Binder edits on a bacterial YhcH/YjgK/YiaL family protein

An aspartate on a surface helix gives this site its character: it is acidic, it exposes backbone that can hydrogen-bond, and greasy side chains lie close by. The target is a bacterial YhcH/YjgK/YiaL family protein, and the binder is a small helical protein of 69 residues. Every structure and outcome here is computed; none has been measured in an assay.

Target sequence: MIYDSLVNFCDYLCLHPHFKSVHAFIKENNMAAMAEGKYEVNNQGAFVLISEYNTKEISEGFIECHRKYIDIQILLEGRERIGICNILECKEYPYDPDKDLQKLAGEVSFIKMAPEHFVIFFPRDGHMTQIKCGDFPEKVRKVVFKVPILSLTS
Starting binder sequence: GRSLFNMSEEEYEKRLNYALNKIREFGEKYFKGIKSEARALKIARVLKEMYPEEAAEEFLSLWEKYNFQ

A model of the two together, with the target as the first chain:
């Protein structure tokens, strides 16, 4: 898992060849002005989801991980907590290949997400997102980049 | 996932060679641009989770070469 200021995103470009495409998309687009939806980032399977929601209670959350994609998440508006764990320390439920989703059970440590920052979740990073920071739900506008993991067998 | 713990010697070498080639595509401008040792160490720790540990060693060697000479 990586959490850092957006100004430092370029330091992480060696981690995946498509991170250059994500960086270019961030620089070339006013994401705050983009409607909710799904957008292509490149022609090699990277895409971005822009969504709005209200934050929720921990009891309404679940821990998840992904096998086909790396997540790069950025808050455009609002704040949330994200619970973090390593999947090796969690109970694993069955993987859903259609959703690229595996639910987990275990203990998490929370980070606070704020605008001007990003988080990267690799396949081993369990994450519980959308958790409220204060006493009440808050509106959040979020960008989620989906970057395909690399296949080395084809 | 769990496949990394059961990796064959052949698959290990493929992953290592891929990672080394990608890291070596970056030059002086990139490595000098990483101005924080803490950030360089964070990148190396992530590389150890994704690839054979020699990839993280190569990354740090190149970063040190361009920043400390």
């Amino acid at each position: 898992m990586i959490y850092d200021s957006l100004v430092n995103f370029c330091d992480y470009l060696c981690l995946h060849p498509h991170f250059k495409s994500v960086h270019a998309f961030i620089k070339e687009n006013n994401m705050a002005a983009m409607a909710e939806g799904k957008y292509e980032v490149n022609n090699q399977g990277a895409f971005v989801l822009i969504s709005e929601y209200n934050t929720k209670e921990i009891s309404e959350g679940f821990i998840e991980c992904h096998r086909k994609y790396i997540d790069i998440q950025i808050l455009l508006e609002g704040r949330e907590r994200i619970g973090i764990c390593n999947i090796l320390e969690c109970k694993e439920y069955p993987y859903d290949p259609d959703k690229d989703l595996q639910k987990l059970a275990g203990e998490v440590s929370f980070i606070k997400m704020a605008p001007e920052h990003f988080v990267i979740f690799f396949p081993r990073d369990g994450h519980m997102t959308q958790i409220k920071c204060g006493d009440f739900p808050e509106k959040v506008r979020k960008v989620v980049f989906k970057v395909p993991i690399l296949s080395l067998t084809s | 996932g769990r496949s990394l713990f059961n990796m064959s010697e052949e698959e290990y070498e493929k992953r290592l060679n891929y990672a080394l080639n990608k890291i070596r595509e970056f030059g002086e401008k990139y490595f000098k641009g990483i101005k924080s040792e803490a950030r360089a160490l964070k990148i190396a720790r992530v590389l150890k989770e994704m690839y054979p540990e020699e990839a993280a060693e190569e990354f740090l060697s190149l970063w040190e070469k361009y920043n400390f000479q």

The aspartate is the target's Asp11. In the starting model, the binder's Arg39 forms a salt bridge with it and with the target's Asp4, the side chain of Tyr30 hydrogen-bonds to its backbone, and Ile34 and Ile43 pack against it. Further along, binder helix 3 lies over the target's Ile2, Leu15 and Phe122, while helix 1 reaches Leu150 and Leu152. The first parent is this starting design. Each variant is compared with the current parent, and its edits are kept only if it is expected to bind better.

1. Phe26 and Ile34 lie in two binder loops. What does the double edit F26N and I34M do?
Prediction: the variant is expected to reduce affinity strongly, so the parent stays. Phe26 packs on the target's Leu13, Cys14 and Lys20, whereas Asn26 only grazes Cys14. Met34 still packs on Asp11, as Ile34 does. Nearby, Tyr30 loses both its hydrogen bond to the Asp11 backbone and its packing there. A likely reason is that a small polar side chain cannot replace the broad aromatic surface of Phe26, though the two edits are not separated.

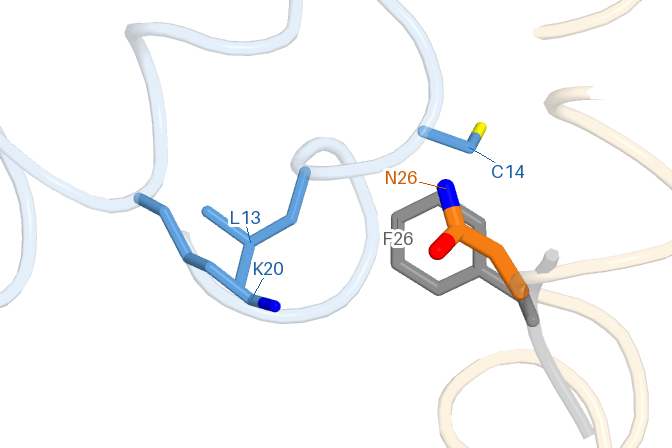
Close-up of F26N, with the old side chain in gray, the new one in orange and the target's Leu13, Cys14 and Lys20 in blue. Throughout, dashed lines are the polar contacts of just the one model drawn; only those that persist from model to model count as bonds in the text.

2. Suppose the same Phe26 becomes a lysine while a loop residue near the binder's start gains a hydroxyl: F5Y and F26K. How does this variant compare?
Prediction: a strong reduction in affinity is expected, and the parent is unchanged. Phe5 makes only slight contact with the target's Leu88, while Phe26 covers Leu13, Cys14 and Lys20. The model settles on no dependable pose for the variant, so its new contacts cannot be read. One plausible problem is that Lys26 would bring positive charge towards the target's Lys20, but F5Y is not tested alone.

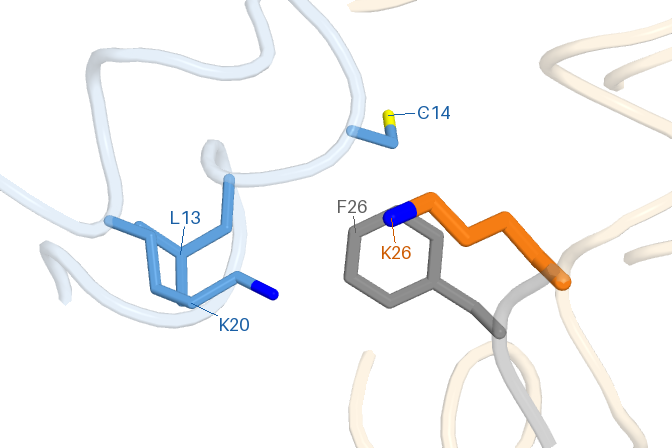
Close-up of F26K with the target's Leu13, Cys14 and Lys20.

3. Phe59 sits on helix 4. What follows from enlarging it with F59W?
Prediction: this single edit is expected to reduce affinity strongly, and it is not kept. Phe59 packs on the target's Cys14. With Trp59 the pose is no longer reliable, so no replacement contact can be described. Tryptophan is larger than phenylalanine and may not fit the same space, but the contacts cannot confirm this.

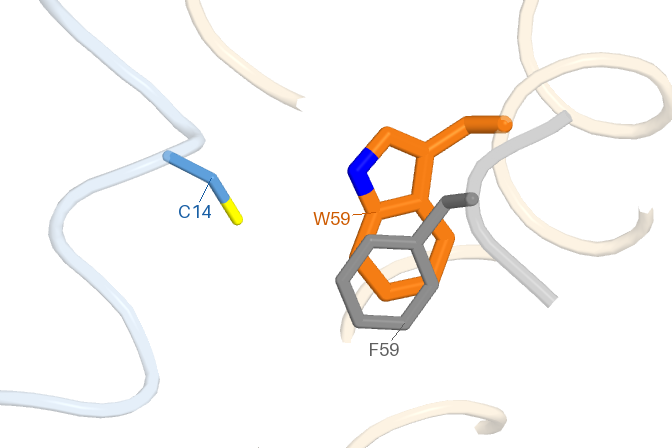
Close-up of F59W with the target's Cys14.

4. One edit trims a charged residue on helix 1 and the other reshapes a greasy one on helix 3: R15A and M50L. What is the combined effect?
Prediction: the pair is expected to enhance affinity, and both edits pass into the new parent. Ala15 still packs on the target's Leu152, as Arg15 did, and Leu50 keeps Met50's packing on Leu15 and Phe122. The side chain of Tyr51 also gains a hydrogen bond to the backbone of Leu15. Removing a charge beside a leucine may help, but the gain belongs to the pair, since neither edit is tried alone.

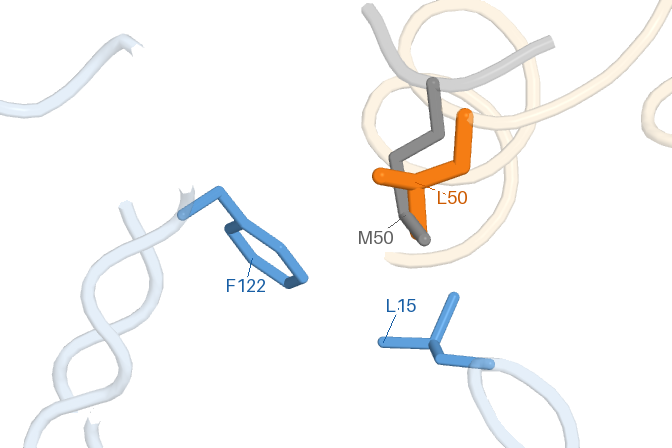
Close-up of M50L with the target's Leu15 and Phe122.

5. What if two helix 3 side chains, one charged and one greasy, are both cut back, as in R39A and L47A?
Prediction: affinity is expected to fall strongly, and the parent stands. Arg39 forms salt bridges with the target's Asp4 and Asp11 and packs on Asn8, Asp11 and Tyr12; Leu47 packs on Leu15. The variant has no trustworthy pose. Alanine carries no charge to pair with the two aspartates, which probably matters, although the loss of Leu47 may contribute too.

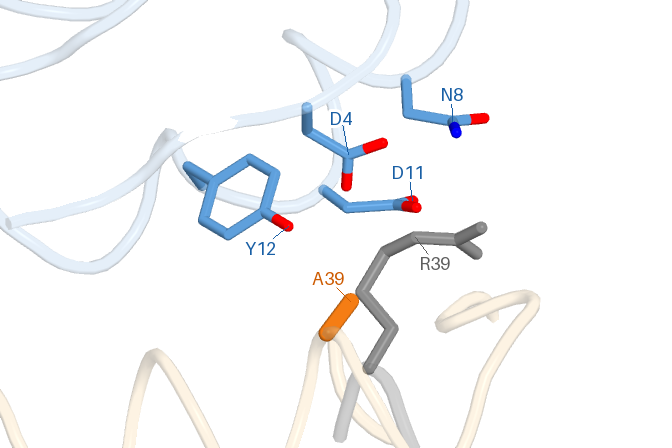
Close-up of R39A with the target's Asp4, Asn8, Asp11 and Tyr12.

6. Tyr51 follows helix 3. Does a larger aromatic ring, Y51W, change the outcome?
Prediction: the edit is expected to leave affinity about the same, so it is not adopted. Trp51 keeps the side-chain hydrogen bond to the Leu15 backbone and the packing on Leu150, and adds packing on Leu152. Meanwhile the binder's Ala15 loses its own contact with Leu152. The gain and the loss may roughly cancel.

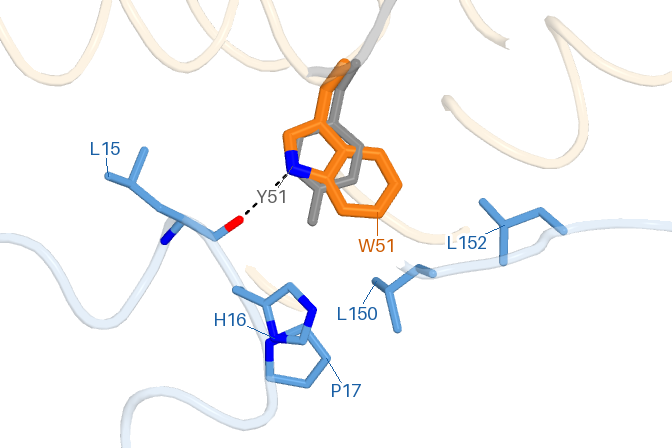
Close-up of Y51W with the target's Leu15, His16, Pro17, Leu150 and Leu152.

7. Now the neighbors change together, one gaining an aromatic ring and the other losing one: L50F and Y51V. What is the result?
Prediction: the variant is expected to reduce affinity strongly, and the parent remains. Leu50 packs on the target's Leu15 and Phe122, while Tyr51 hydrogen-bonds to the Leu15 backbone and packs on Leu150. No pose for the variant can be relied on. Valine's side chain cannot form that hydrogen bond, which may be part of the cost; the share due to Phe50 is unknown.

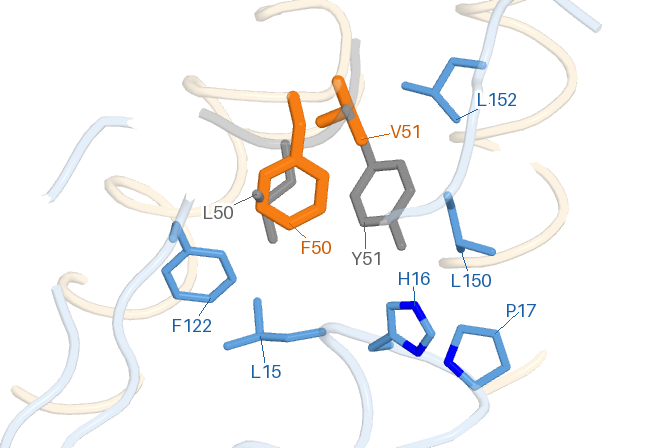
Close-up of L50F and Y51V with the target's Leu15, His16, Pro17, Phe122, Leu150 and Leu152.

8. Gly33 is on helix 2, at the edge of the interface. What does a polar side chain there do, as in G33N?
Prediction: the edit is expected to reduce affinity, and it is dropped. Both Gly33 and Asn33 make only marginal contact with the target's Asp11. The contacts therefore do not explain the loss.

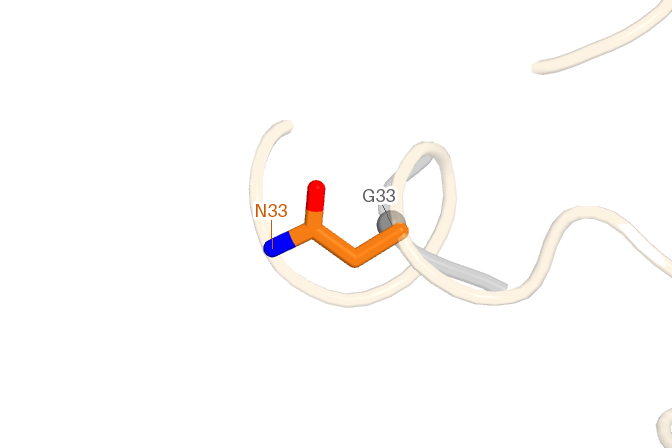
Close-up of G33N, where no target residue is close enough to be drawn.

9. At the very first residue, G1R adds a long, positively charged side chain. Does it matter?
Prediction: affinity is expected to stay about the same, and the parent is retained. Gly1 lightly touches the target's Arg124, while Arg1 holds no lasting contact. Like charges repel, which may be why Arg1 finds no place beside Arg124.

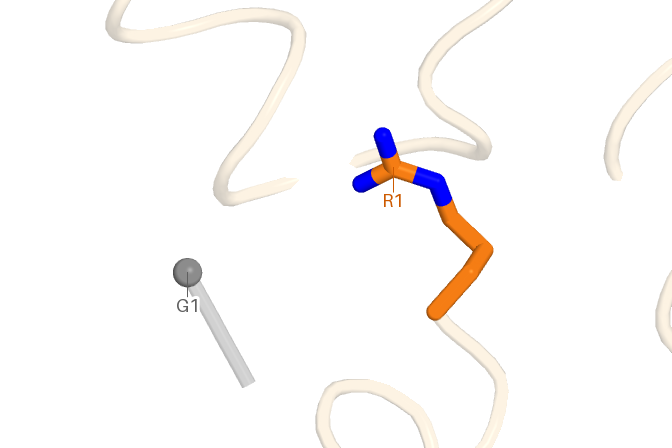
Close-up of G1R, with the old binder laid onto the new pose and no target residue close enough to be drawn.

10. Val46 is on the face of helix 3 that meets the target. What happens when V46A makes it smaller?
Prediction: this edit is expected to enhance affinity, and it joins the parent. Ala46 still packs on the target's Ile2, Leu15 and Phe122, just as Val46 did. Around it, Glu49 gains packing on Phe122 and Leu50 gains packing on Ile70. The smaller side chain may let its neighbors settle closer.

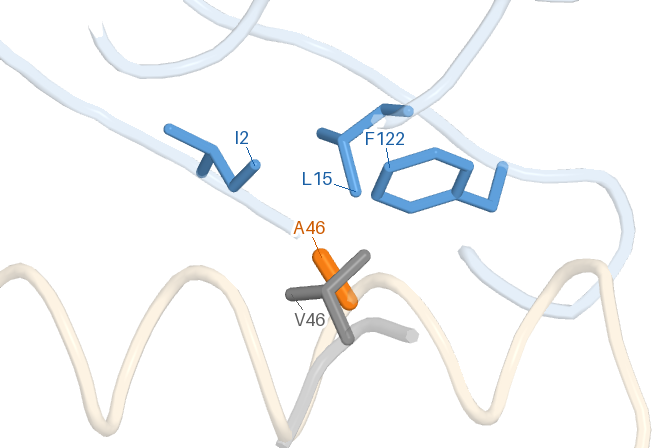
Close-up of V46A with the target's Ile2, Leu15 and Phe122.

11. Lys42 is also on helix 3. What is the effect of replacing it with a short, uncharged residue, K42T?
Prediction: little change in affinity is expected, and the parent keeps its lysine. Lys42 packs on the target's Ile2 and Tyr12, and its side chain hydrogen-bonds to the Tyr3 backbone. Thr42 retains only the packing on Ile2. The lost contacts seem to be worth little in the model, or to be offset by something the contacts do not show.

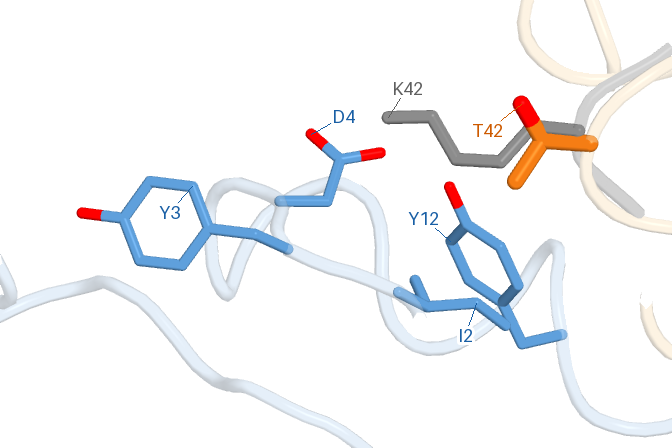
Close-up of K42T with the target's Ile2, Tyr3, Asp4 and Tyr12.

12. Two tyrosines lose their hydroxyls in Y30F and Y51L. How does the variant fare?
Prediction: it is expected to reduce affinity, so neither edit is kept. Phe30 still packs on the target's Asp11 and Cys14 but lacks Tyr30's hydrogen bond to the Asp11 backbone. Leu51 loses the hydrogen bond to the Leu15 backbone and the packing on Leu150 and Leu152, leaving slight contact with Leu15. Lys42 gains a salt bridge with Asp4, while Arg39 loses its packing on Asp11 and Tyr12. The missing hydrogen bonds are a likely cause, though the two edits cannot be weighed separately.

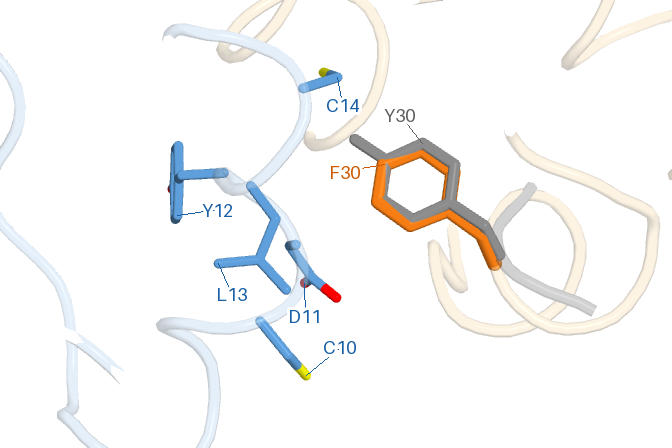
Close-up of Y30F with the target's Cys10, Asp11, Tyr12, Leu13 and Cys14.

13. What do S3I, in the leading loop, and K14Q, on helix 1, do together?
Prediction: the pair is expected to make almost no difference to affinity, and the parent stays. Ser3 has no lasting contact with the target, whereas Ile3 packs on Leu152. Gln14 touches Leu152 and Thr153 as lightly as Lys14 does. The extra greasy contact apparently adds little, or K14Q offsets it.

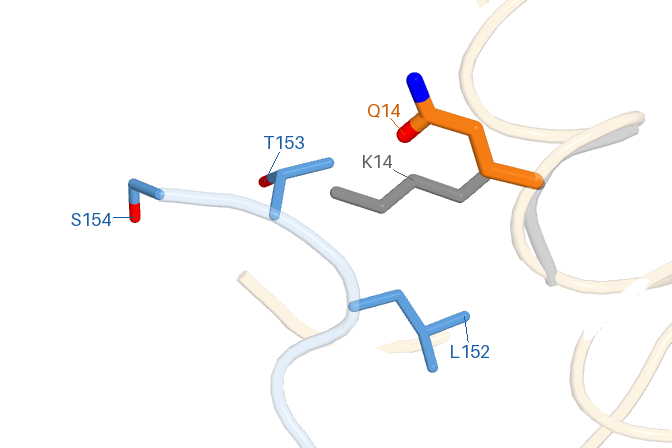
Close-up of K14Q with the target's Leu152, Thr153 and Ser154.

14. Tyr18 on helix 1 loses its hydroxyl while K42T returns: Y18F and K42T. What is the outcome?
Prediction: affinity is expected to hold steady, and the edits are set aside. Phe18 keeps Tyr18's packing on the target's Leu150 and Leu152 and adds Pro17. Thr42 again keeps Ile2 but loses Tyr12 and the hydrogen bond to the Tyr3 backbone. Tyr18 shows no hydrogen bond to the target, so its hydroxyl may be dispensable.

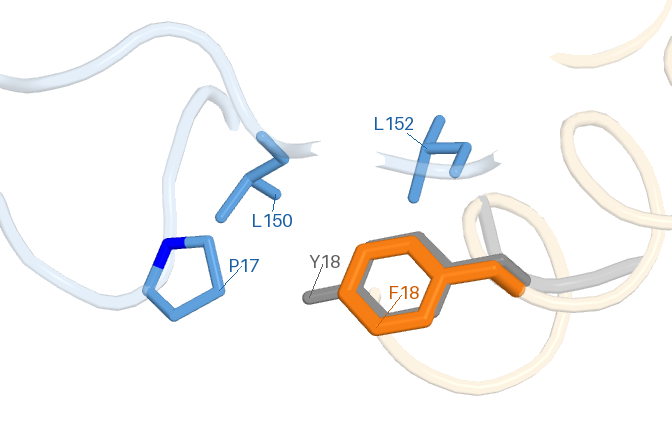
Close-up of Y18F with the target's Pro17, Leu150 and Leu152.

15. In F5P and K22M, a loop loses an aromatic ring and helix 1 swaps a charge for a greasy side chain. Where does that leave the variant?
Prediction: it is expected to match the parent, which is kept. Phe5 packs on the target's Arg124, but Pro5 has no stable contact. Lys22 has none either, whereas Met22 packs on Leu15 and His16. One contact may be paying for the other.

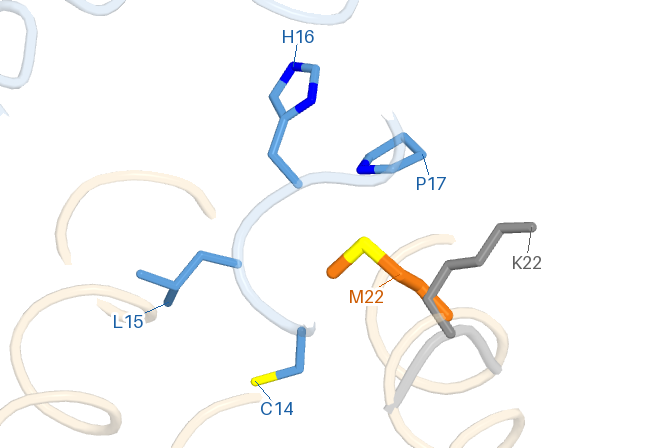
Close-up of K22M with the target's Cys14, Leu15, His16 and Pro17.

16. Ile34 faces the acidic Asp11. What does a positive charge there do, as in I34K?
Prediction: the edit is expected to reduce affinity strongly, and the parent stands. Ile34 packs on Asp11; Lys34 makes no lasting contact with the target. The neighboring Lys35 gains a salt bridge with Asp11, but Tyr30 loses both its hydrogen bond to the Asp11 backbone and its packing there, and Tyr51 loses Leu152. The new charge probably disturbs an arrangement that the greasy side chain supports.

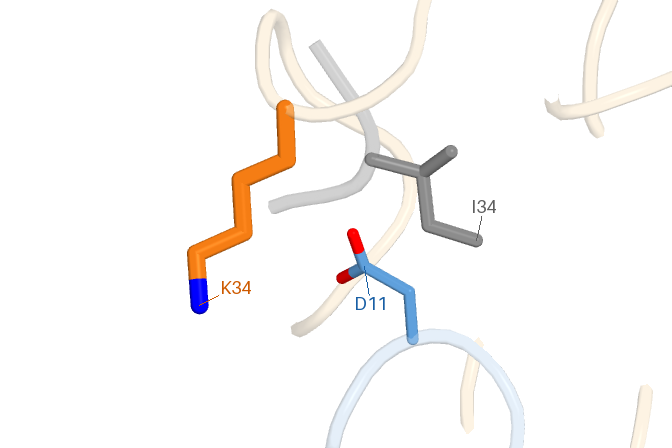
Close-up of I34K with the target's Asp11.

The overall best is the variant 10 design, which carries R15A, M50L and V46A. Compared with the starting design, it is expected to enhance affinity strongly.

Final binder sequence: GRSLFNMSEEEYEKALNYALNKIREFGEKYFKGIKSEARALKIARALKELYPEEAAEEFLSLWEKYNFQ

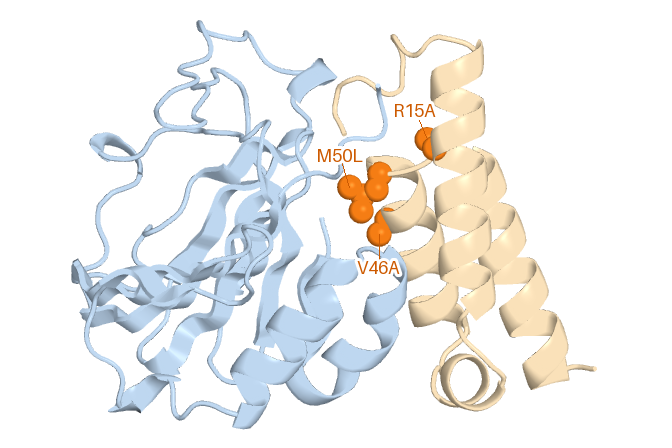
The whole final complex, with the target in pale blue, the binder in pale orange and the side chains that differ from the start as orange spheres.

What does this target want from a binder? Around Asp11, the predictions favor a greasy residue at 34, with isoleucine preferred to lysine, and a tyrosine at 30. They also favor Arg39 facing Asp4 and Asp11, though its loss is tested only alongside that of Leu47. Near Cys14, they favor phenylalanine at 59 over tryptophan, and probably an aromatic at 26, where both polar replacements fare badly in pairs. Against Leu15 and Phe122, a compact alanine at 46 is favored, and leucine at 50 looks suitable, though its benefit is never separated from that of R15A. Position 51 appears to need an aromatic side chain that can hydrogen-bond to the Leu15 backbone: tyrosine and tryptophan are predicted to be equivalent, while valine and leucine appear only in weaker pairs. Position 18 needs an aromatic ring more clearly than a hydroxyl, and position 42 tolerates threonine. The predictions advise against a lysine at 34 and an asparagine at 33, and they caution that an added contact, as at 3 or 22, does not by itself promise stronger binding.